Interviewer: An exposed phenylalanine sits at the centre of this site on the toluene monooxygenase system ferredoxin subunit from Hyphomicrobiales.

The target is: MTASDDLVWEPLDDVADLEVGDRREVSLASGKLVLVMRTEDGLHASCADCPHQDTPLAEGMLDGSVLTCPVHFWQWDVTTGEPLGVAELPLEIFQLRQEGGRWMIGTRP

The starting helical minibinder is: SPEQLAELRRLLEEELRLQIQIEIVHRRIEELKRRLKAEGSGEIERMIEEAERREEELARRFMRVYERHLALKAKIARQ

A model of the two together, with the target as the first chain:
Amino acid sequence: MTASDDLVWEPLDDVADLEVGDRREVSLASGKLVLVMRTEDGLHASCADCPHQDTPLAEGMLDGSVLTCPVHFWQWDVTTGEPLGVAELPLEIFQLRQEGGRWMIGTRP
Amino acid sequence: SPEQLAELRRLLEEELRLQIQIEIVHRRIEELKRRLKAEGSGEIERMIEEAERREEELARRFMRVYERHLALKAKIARQ
Repeated sequence: MTASDDLVWEPLDDVADLEVGDRREVSLASGKLVLVMRTEDGLHASCADCPHQDTPLAEGMLDGSVLTCPVHFWQWDVTTGEPLGVAELPLEIFQLRQEGGRWMIGTRP
Repeated sequence: SPEQLAELRRLLEEELRLQIQIEIVHRRIEELKRRLKAEGSGEIERMIEEAERREEELARRFMRVYERHLALKAKIARQ
């Protein structure tokens, strides 16, 4: 886990309408691409591309907290980034917080 | 129900079995692609194409099982 003092925080806009079970690729003001996912327990954000291959994870499937890559079906728990089943690499999960009613995302420089 | 939960477990087990088969074929394809770069061969190209067709078949089978898994979860949630 990375301490928040090591992170670059920027706005994460246009995610308020994301329904449970949906995910959306978002381009941050910094130019970074992230995947935002809504589960029953809240919002989660990860890198946009599958760490196994460079497949956009927005094309994948979200079921509960389990994200499945659509090409080779690697899976992760999106709350922690923990690989599941045959997946051998973790999924990077970014910290989210609300500041003044606006979502913010913390990424590494 | 106990029967529905048992079926869900069977579907999850089949998903894992297919994921393992897909990973094996994927690693073979990666190995063949490395050989193709080193040796450049029409035979290696054909072996890659055959393995890619096998991978696609496995992926289609995975998606069928996965869709049954989702449908069953939705049915359980309505009860």

Designer: That residue is target F73, which meets both binder helices. All structures and binding effects here are computed, not measured, and may be mistaken.

Interviewer: Binder L16 grazes target G85 and V86, and binder E55 hydrogen-bonds to target H72. Could L16S/E55W cost some grip?

Designer: Yes, the predicted grip loosens. W55 reaches target V71 and F73, but bonds to target W74 and Q75 disappear, perhaps because the binder shifts.

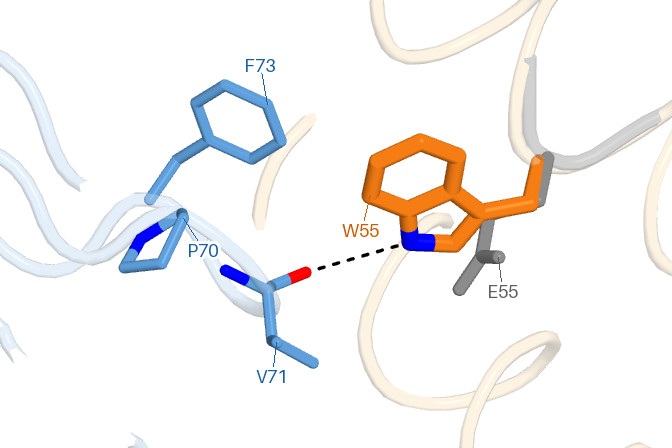
E55W, old binder overlaid on the new pose, with the old side chain gray, the new orange, and target P70, V71 and F73 blue. The close-ups each come from a single predicted structure, whose polar contacts are dashed; the text counts only contacts that most of the models share.

Interviewer: Binder I20 brushes target V86, H26 bonds to target H52, Q53 and H72, and L70 rests on target D63. Which way does I20L/H26D/L70I shift affinity?

Designer: Upward, by prediction, so this becomes the baseline. L20 settles on target V86, D26 bonds to target Q53 and H72, and I70 keeps the old contact. Closer packing or an acid beside histidines may help.

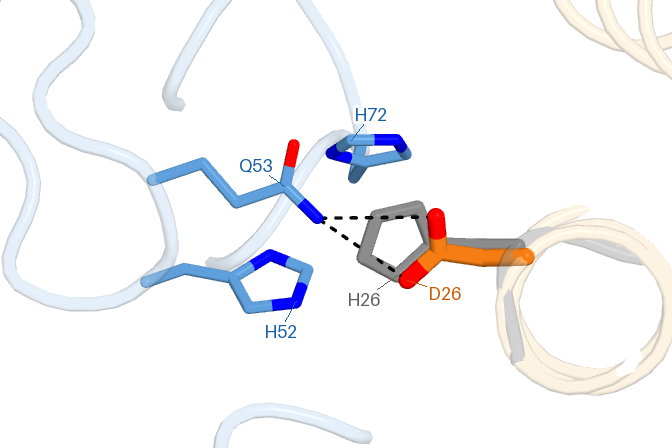
H26D beside target H52, Q53 and H72.

Interviewer: Binder E15 has no steady partner, while M63 lies against target M61 and F73. Should E15M/M63Q bind worse than the baseline?

Designer: Yes, worse in the model. M15 only skims target Q75, and Q63 loses target M61, probably giving up useful hydrophobic contact.

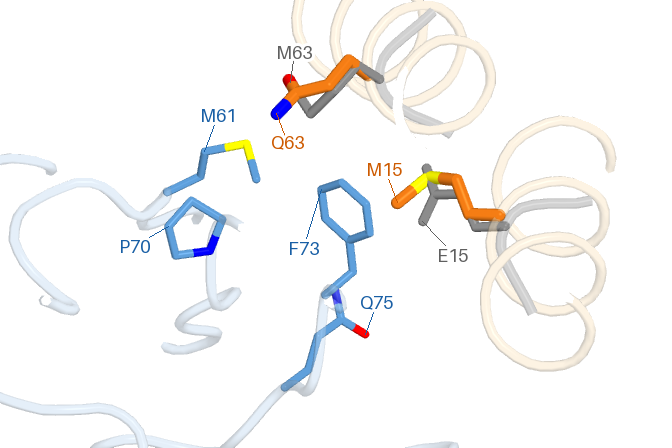
E15M/M63Q near target M61, F73 and Q75.

Interviewer: Binder A59, like M63, touches target F73. Could A59F/M63V loosen the hold?

Designer: Yes, the predicted loss is large. No reliable pose emerges, so crowding around target F73 is only a guess.

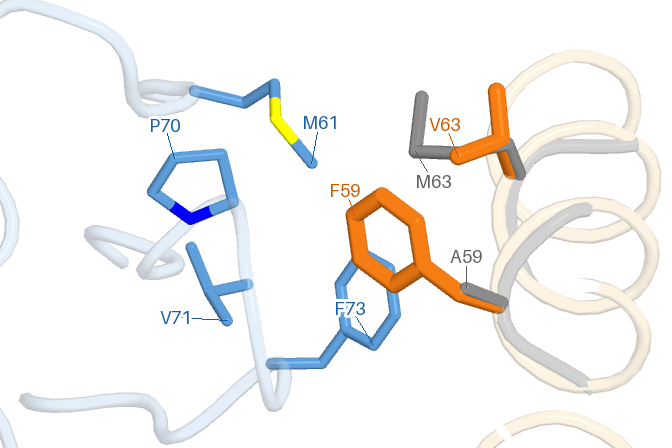
A59F/M63V overlaid on the earlier pose, near target M61 and F73.

Interviewer: Binder I22 leans on target H72 and F73, and R27 forms a salt bridge with target E88. Predict the direction for I22N/R27E.

Designer: Steeply downward for computed affinity. N22 merely brushes target V71 and H72, and E27 has no steady contact. Lost packing and charge reversal could both matter.

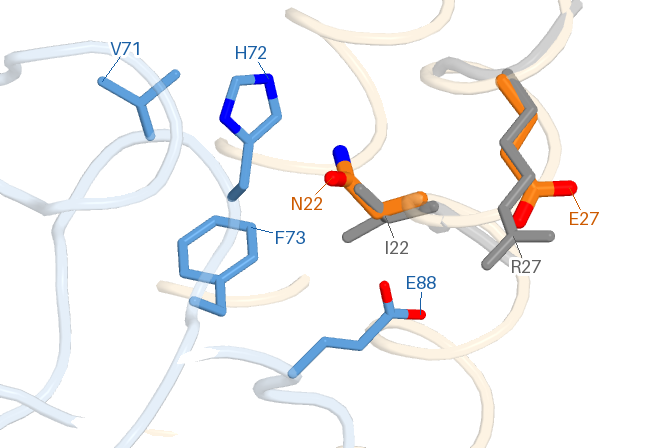
I22N/R27E with target V71, H72, F73 and E88.

Interviewer: Binder E23 bonds to target W74 but sits near the target's acidic E88; binder E30 grazes target Q53. Should we expect weaker binding from E23Q/E30G?

Designer: No, it should bind better, and both edits carry forward. Q23 hydrogen-bonds to target E88, while G30 touches nothing steadily. Relieved repulsion is the likely reason, though neither edit is isolated.

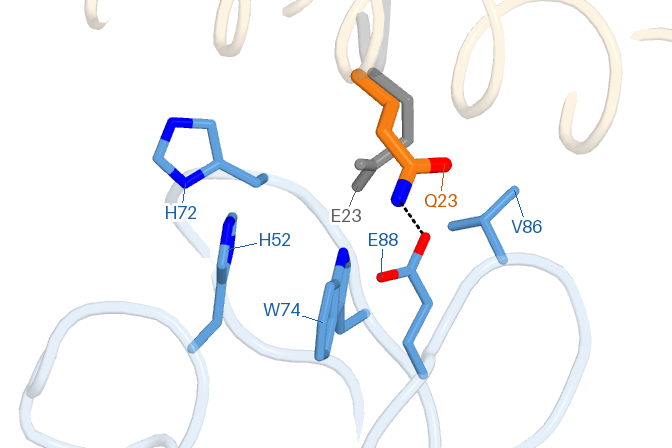
E23Q among target W74, V86 and E88.

Interviewer: Q23E/D26H replaces that glutamine and the aspartate now bonded to target H52, Q53 and H72. Could it cost grip?

Designer: Yes, the modelled grip slackens. H26 keeps those partners, and E23 regains target W74 but again faces E88, consistent with repulsion.

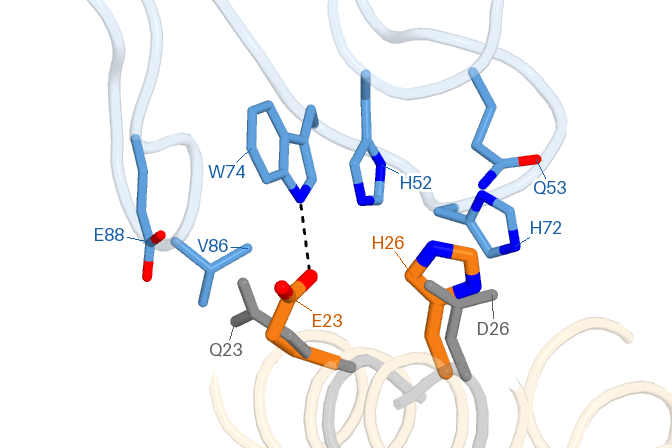
Q23E/D26H facing target H52, Q53, H72, W74 and E88.

Interviewer: Binder L16 skims target G85 and V86, I22 meets target H72 and F73, and Q23 bonds to target E88. Where does L16W/I22Y/Q23M send affinity?

Designer: Far down, the prediction says. W16 packs against target G85, Y22 against target H72 and F73, and M23 against target V86. Yet binder Q19, E55 and M63 lose contacts, suggesting the bulk displaces them.

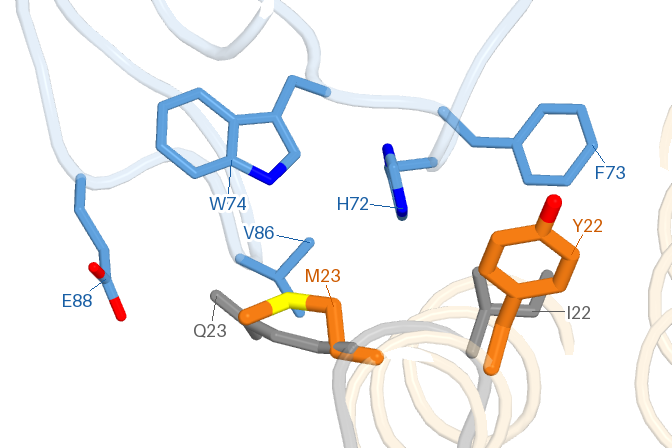
I22Y/Q23M beside target H72, F73, V86 and E88.

Interviewer: Binder D26 holds the target's histidine patch, and F62 presses on target F73. Should D26I/F62Y fall below the baseline?

Designer: Yes, far below in predicted binding, with no dependable pose. Isoleucine cannot make aspartate's hydrogen bonds, which may contribute.

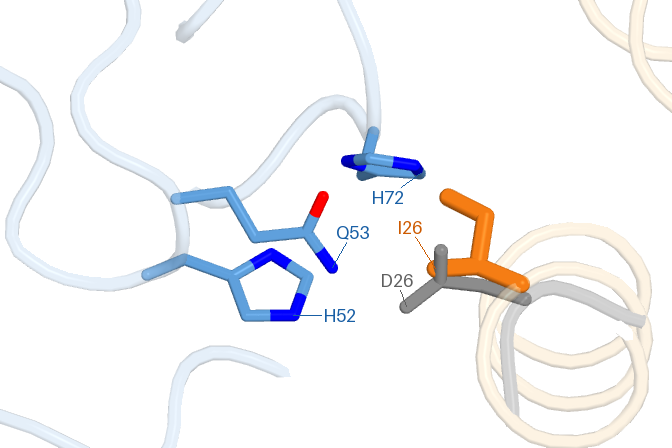
D26I overlaid on the earlier pose, near target H52, Q53 and H72.

Interviewer: Binder Q19 bonds to the target's F73 backbone and Q75. It and L20 touch target V86, while R27 pairs with target E88. Could Q19R/L20Q/R27M weaken the grip?

Designer: Yes, severely in the model. The binder's placement becomes uncertain, plausibly because several anchors change at once.

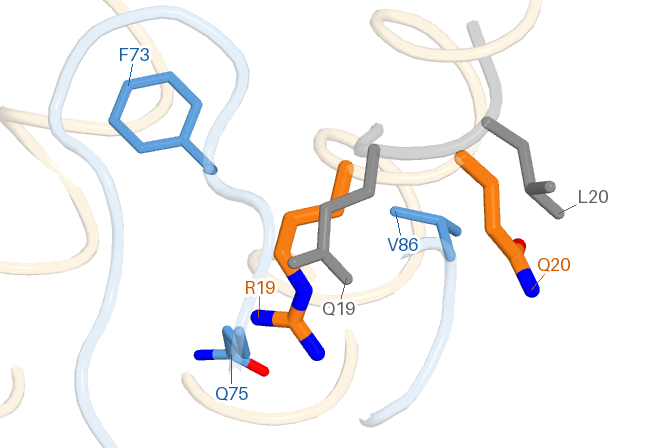
Q19R/L20Q with target F73, Q75 and V86.

Interviewer: Binder F62 and M63 together cover target F73 and M61. Which direction for F62T/M63Q?

Designer: Predicted affinity drops sharply, without a trustworthy pose. The earlier M63Q mutant suffers less, hinting that losing the aromatic ring adds harm.

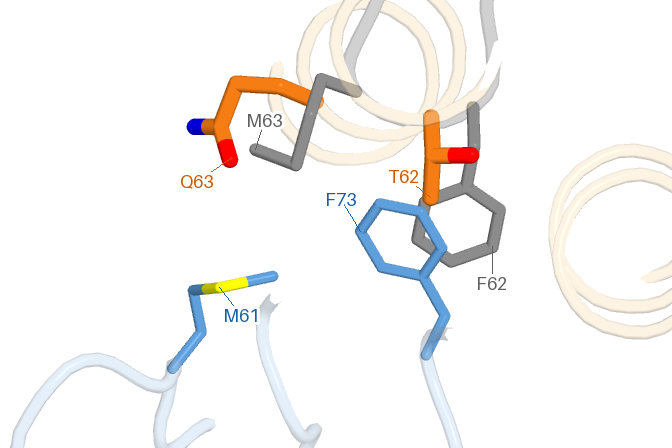
F62T/M63Q overlaid on the earlier pose, near target M61 and F73.

Interviewer: Binder I22 sits on target H72 and F73, and H69 just reaches target D63. In deciding what to keep, should we expect I22M/H69N to bind worse?

Designer: Yes, it is expected to. Both positions keep their partners, so the contacts don't explain the loss.

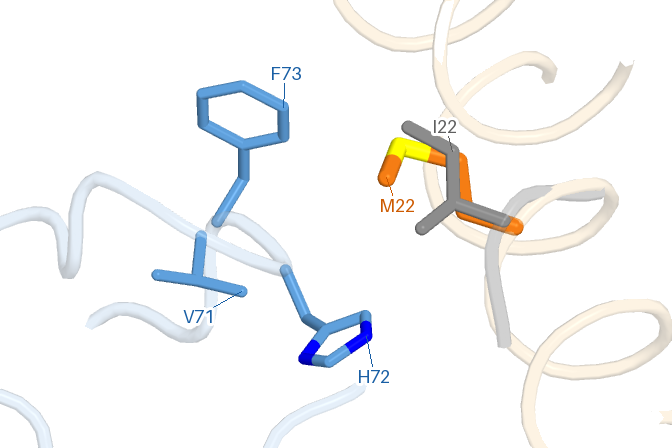
I22M beside target V71, H72 and F73.

Interviewer: L16F/D26Y/F62W enlarges the residues by target V86, the histidine patch and F73, respectively. Could that cost grip?

Designer: Yes, a great deal, by prediction. No convincing pose forms; the larger rings may not fit.

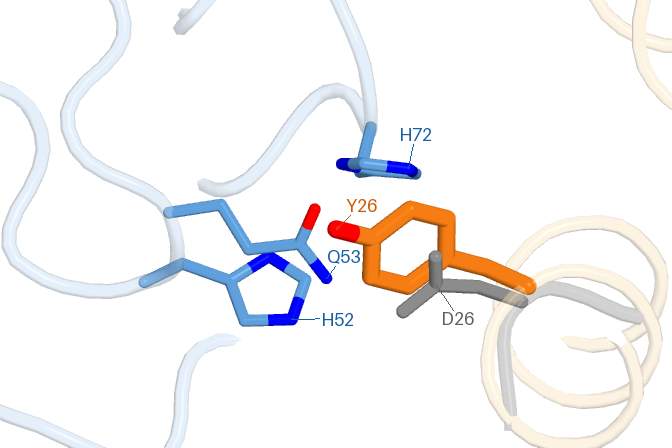
D26Y overlaid on the earlier pose, near target H52, Q53 and H72.

Interviewer: D26H/A59K changes the aspartate at that patch and the alanine against target F73. Up or down?

Designer: Down, with a large computed loss. H26 bonds to target Q53 and H72 but misses H52. K59 touches target F73 and bonds to the target's V71 backbone, yet this spot may prefer something small.

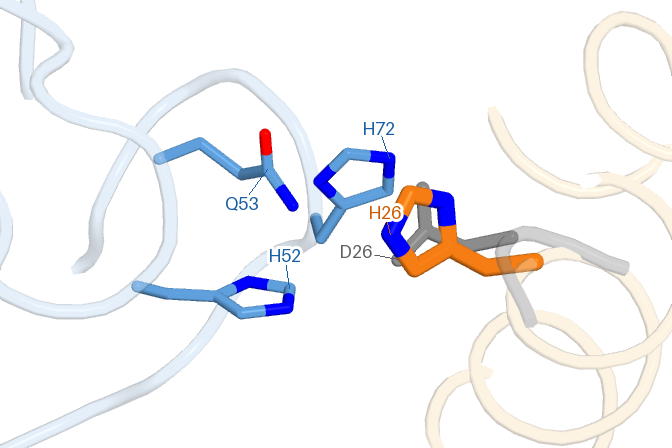
D26H facing target H52, Q53 and H72.

Interviewer: Binder G30 lacks a steady contact, and H69 grazes target D63. Should G30Q/H69R bind worse than the baseline?

Designer: No, it is predicted to bind better and becomes the baseline. R69 forms a salt bridge with target D63, Q30 brushes target Q53, and binder Q23 now rests on target V86. The charge pair is a plausible cause, though the edits come together.

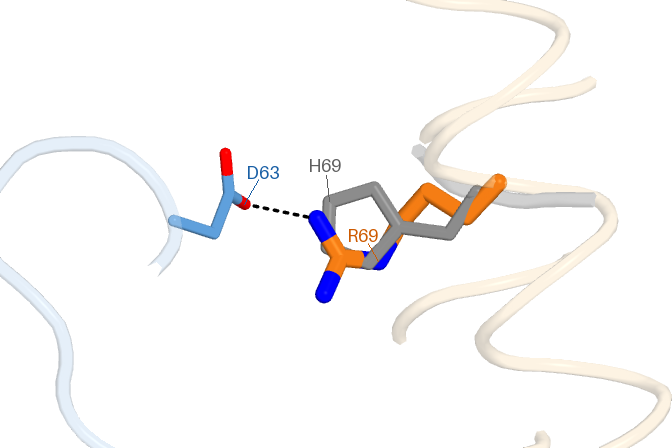
H69R beside target D63.

Interviewer: Binder Q19 bonds to target F73 and Q75, I22 covers target H72 and F73, and Q23 bonds to the target's V86 backbone and E88. Could Q19F/I22W/Q23N loosen the hold?

Designer: Yes, the predicted hold is far weaker and the pose unresolved. Lost hydrogen bonding and excess bulk are both suspects.

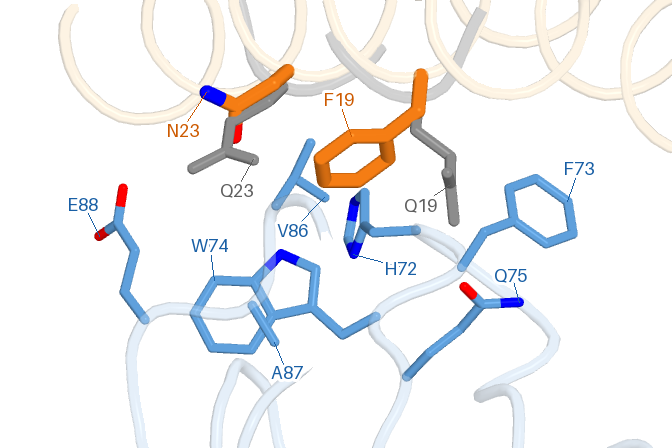
Q19F/Q23N overlaid on the earlier pose, near target F73, Q75, V86 and E88.

Interviewer: Q23N/F62L shortens that same Q23 and removes the ring against target F73. How does affinity move?

Designer: Far downward in the model. N23 hardly reaches target W74 and E88, perhaps being too short. L62 still meets target F73, but binder I22 and A59 leave it, and Q19 loses its bond to that backbone.

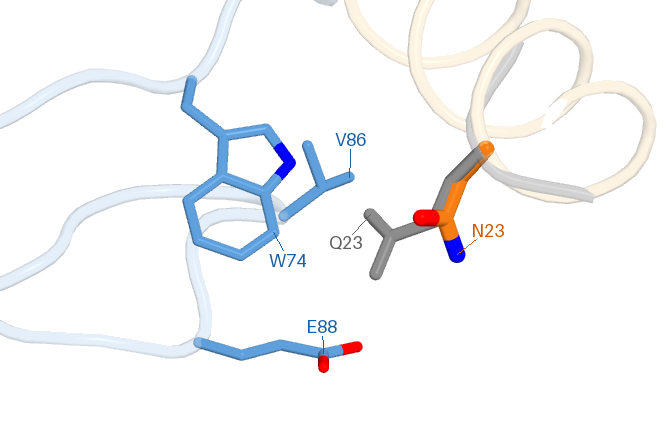
Q23N among target W74, V86 and E88.

Interviewer: Q23M/D26H replaces the partners of target V86 and E88 and of the histidine patch. Should this mutant bind worse?

Designer: Yes, predicted binding is weaker. M23 nestles against target H52, W74 and V86, and H26 keeps the patch's bonds. Packing apparently cannot replace glutamine's hydrogen bonds, though H26 may share the blame.

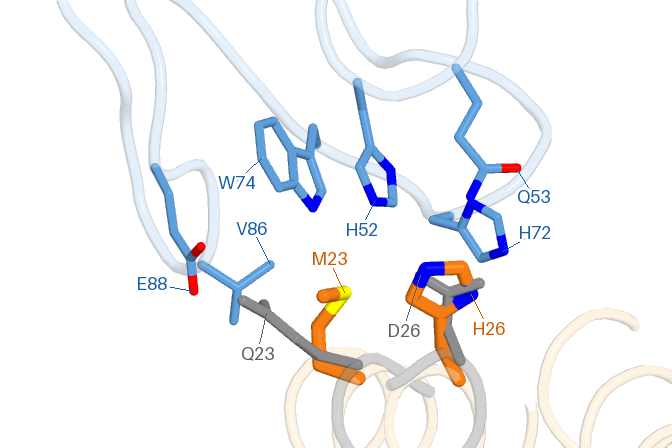
Q23M/D26H with target H52, Q53, H72, W74, V86 and E88.

Interviewer: Which design comes out best?

Designer: The one carrying I20L/E23Q/H26D/E30Q/H69R/L70I, with a confidently modelled interface and far better predicted binding than the start: SPEQLAELRRLLEEELRLQLQIQIVDRRIQELKRRLKAEGSGEIERMIEEAERREEELARRFMRVYERRIALKAKIARQ

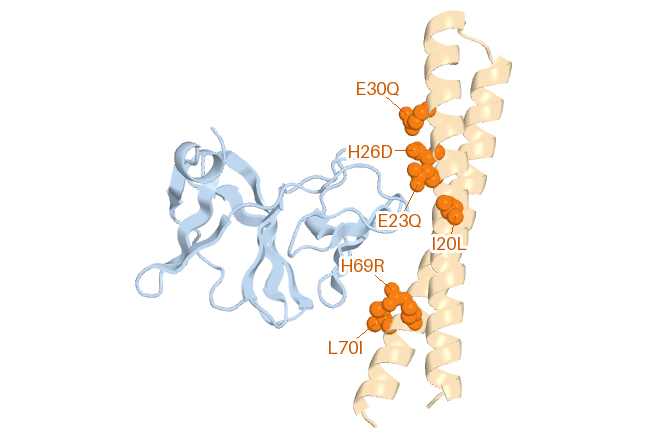
The final complex, target pale blue and binder pale orange, with side chains changed from the start as orange spheres.

Interviewer: So what does this target want from a binder?

Designer: The predictions favor a hydrophobic cradle for target F73 and M61, built from the binder's branched I22, small A59, aromatic F62 and Y66, and flexible M63. Nearby, binder L20 covers target V86.

Around that core, they favor matched polar groups: glutamine at 19 for the target's F73 backbone and Q75, glutamine at 23 for target V86 and E88, aspartate at 26 for the histidine patch, and glutamate at 55 for target H72. Positive charges answer the acids, with binder R27 at target E88, and binder R69 and K73 at target D63.

They disfavor acids near target E88, polar replacements in the cradle, and extra bulk at binder positions 22, 26, 59 and 62. Since every mutant combines edits, each single-position preference remains an inference.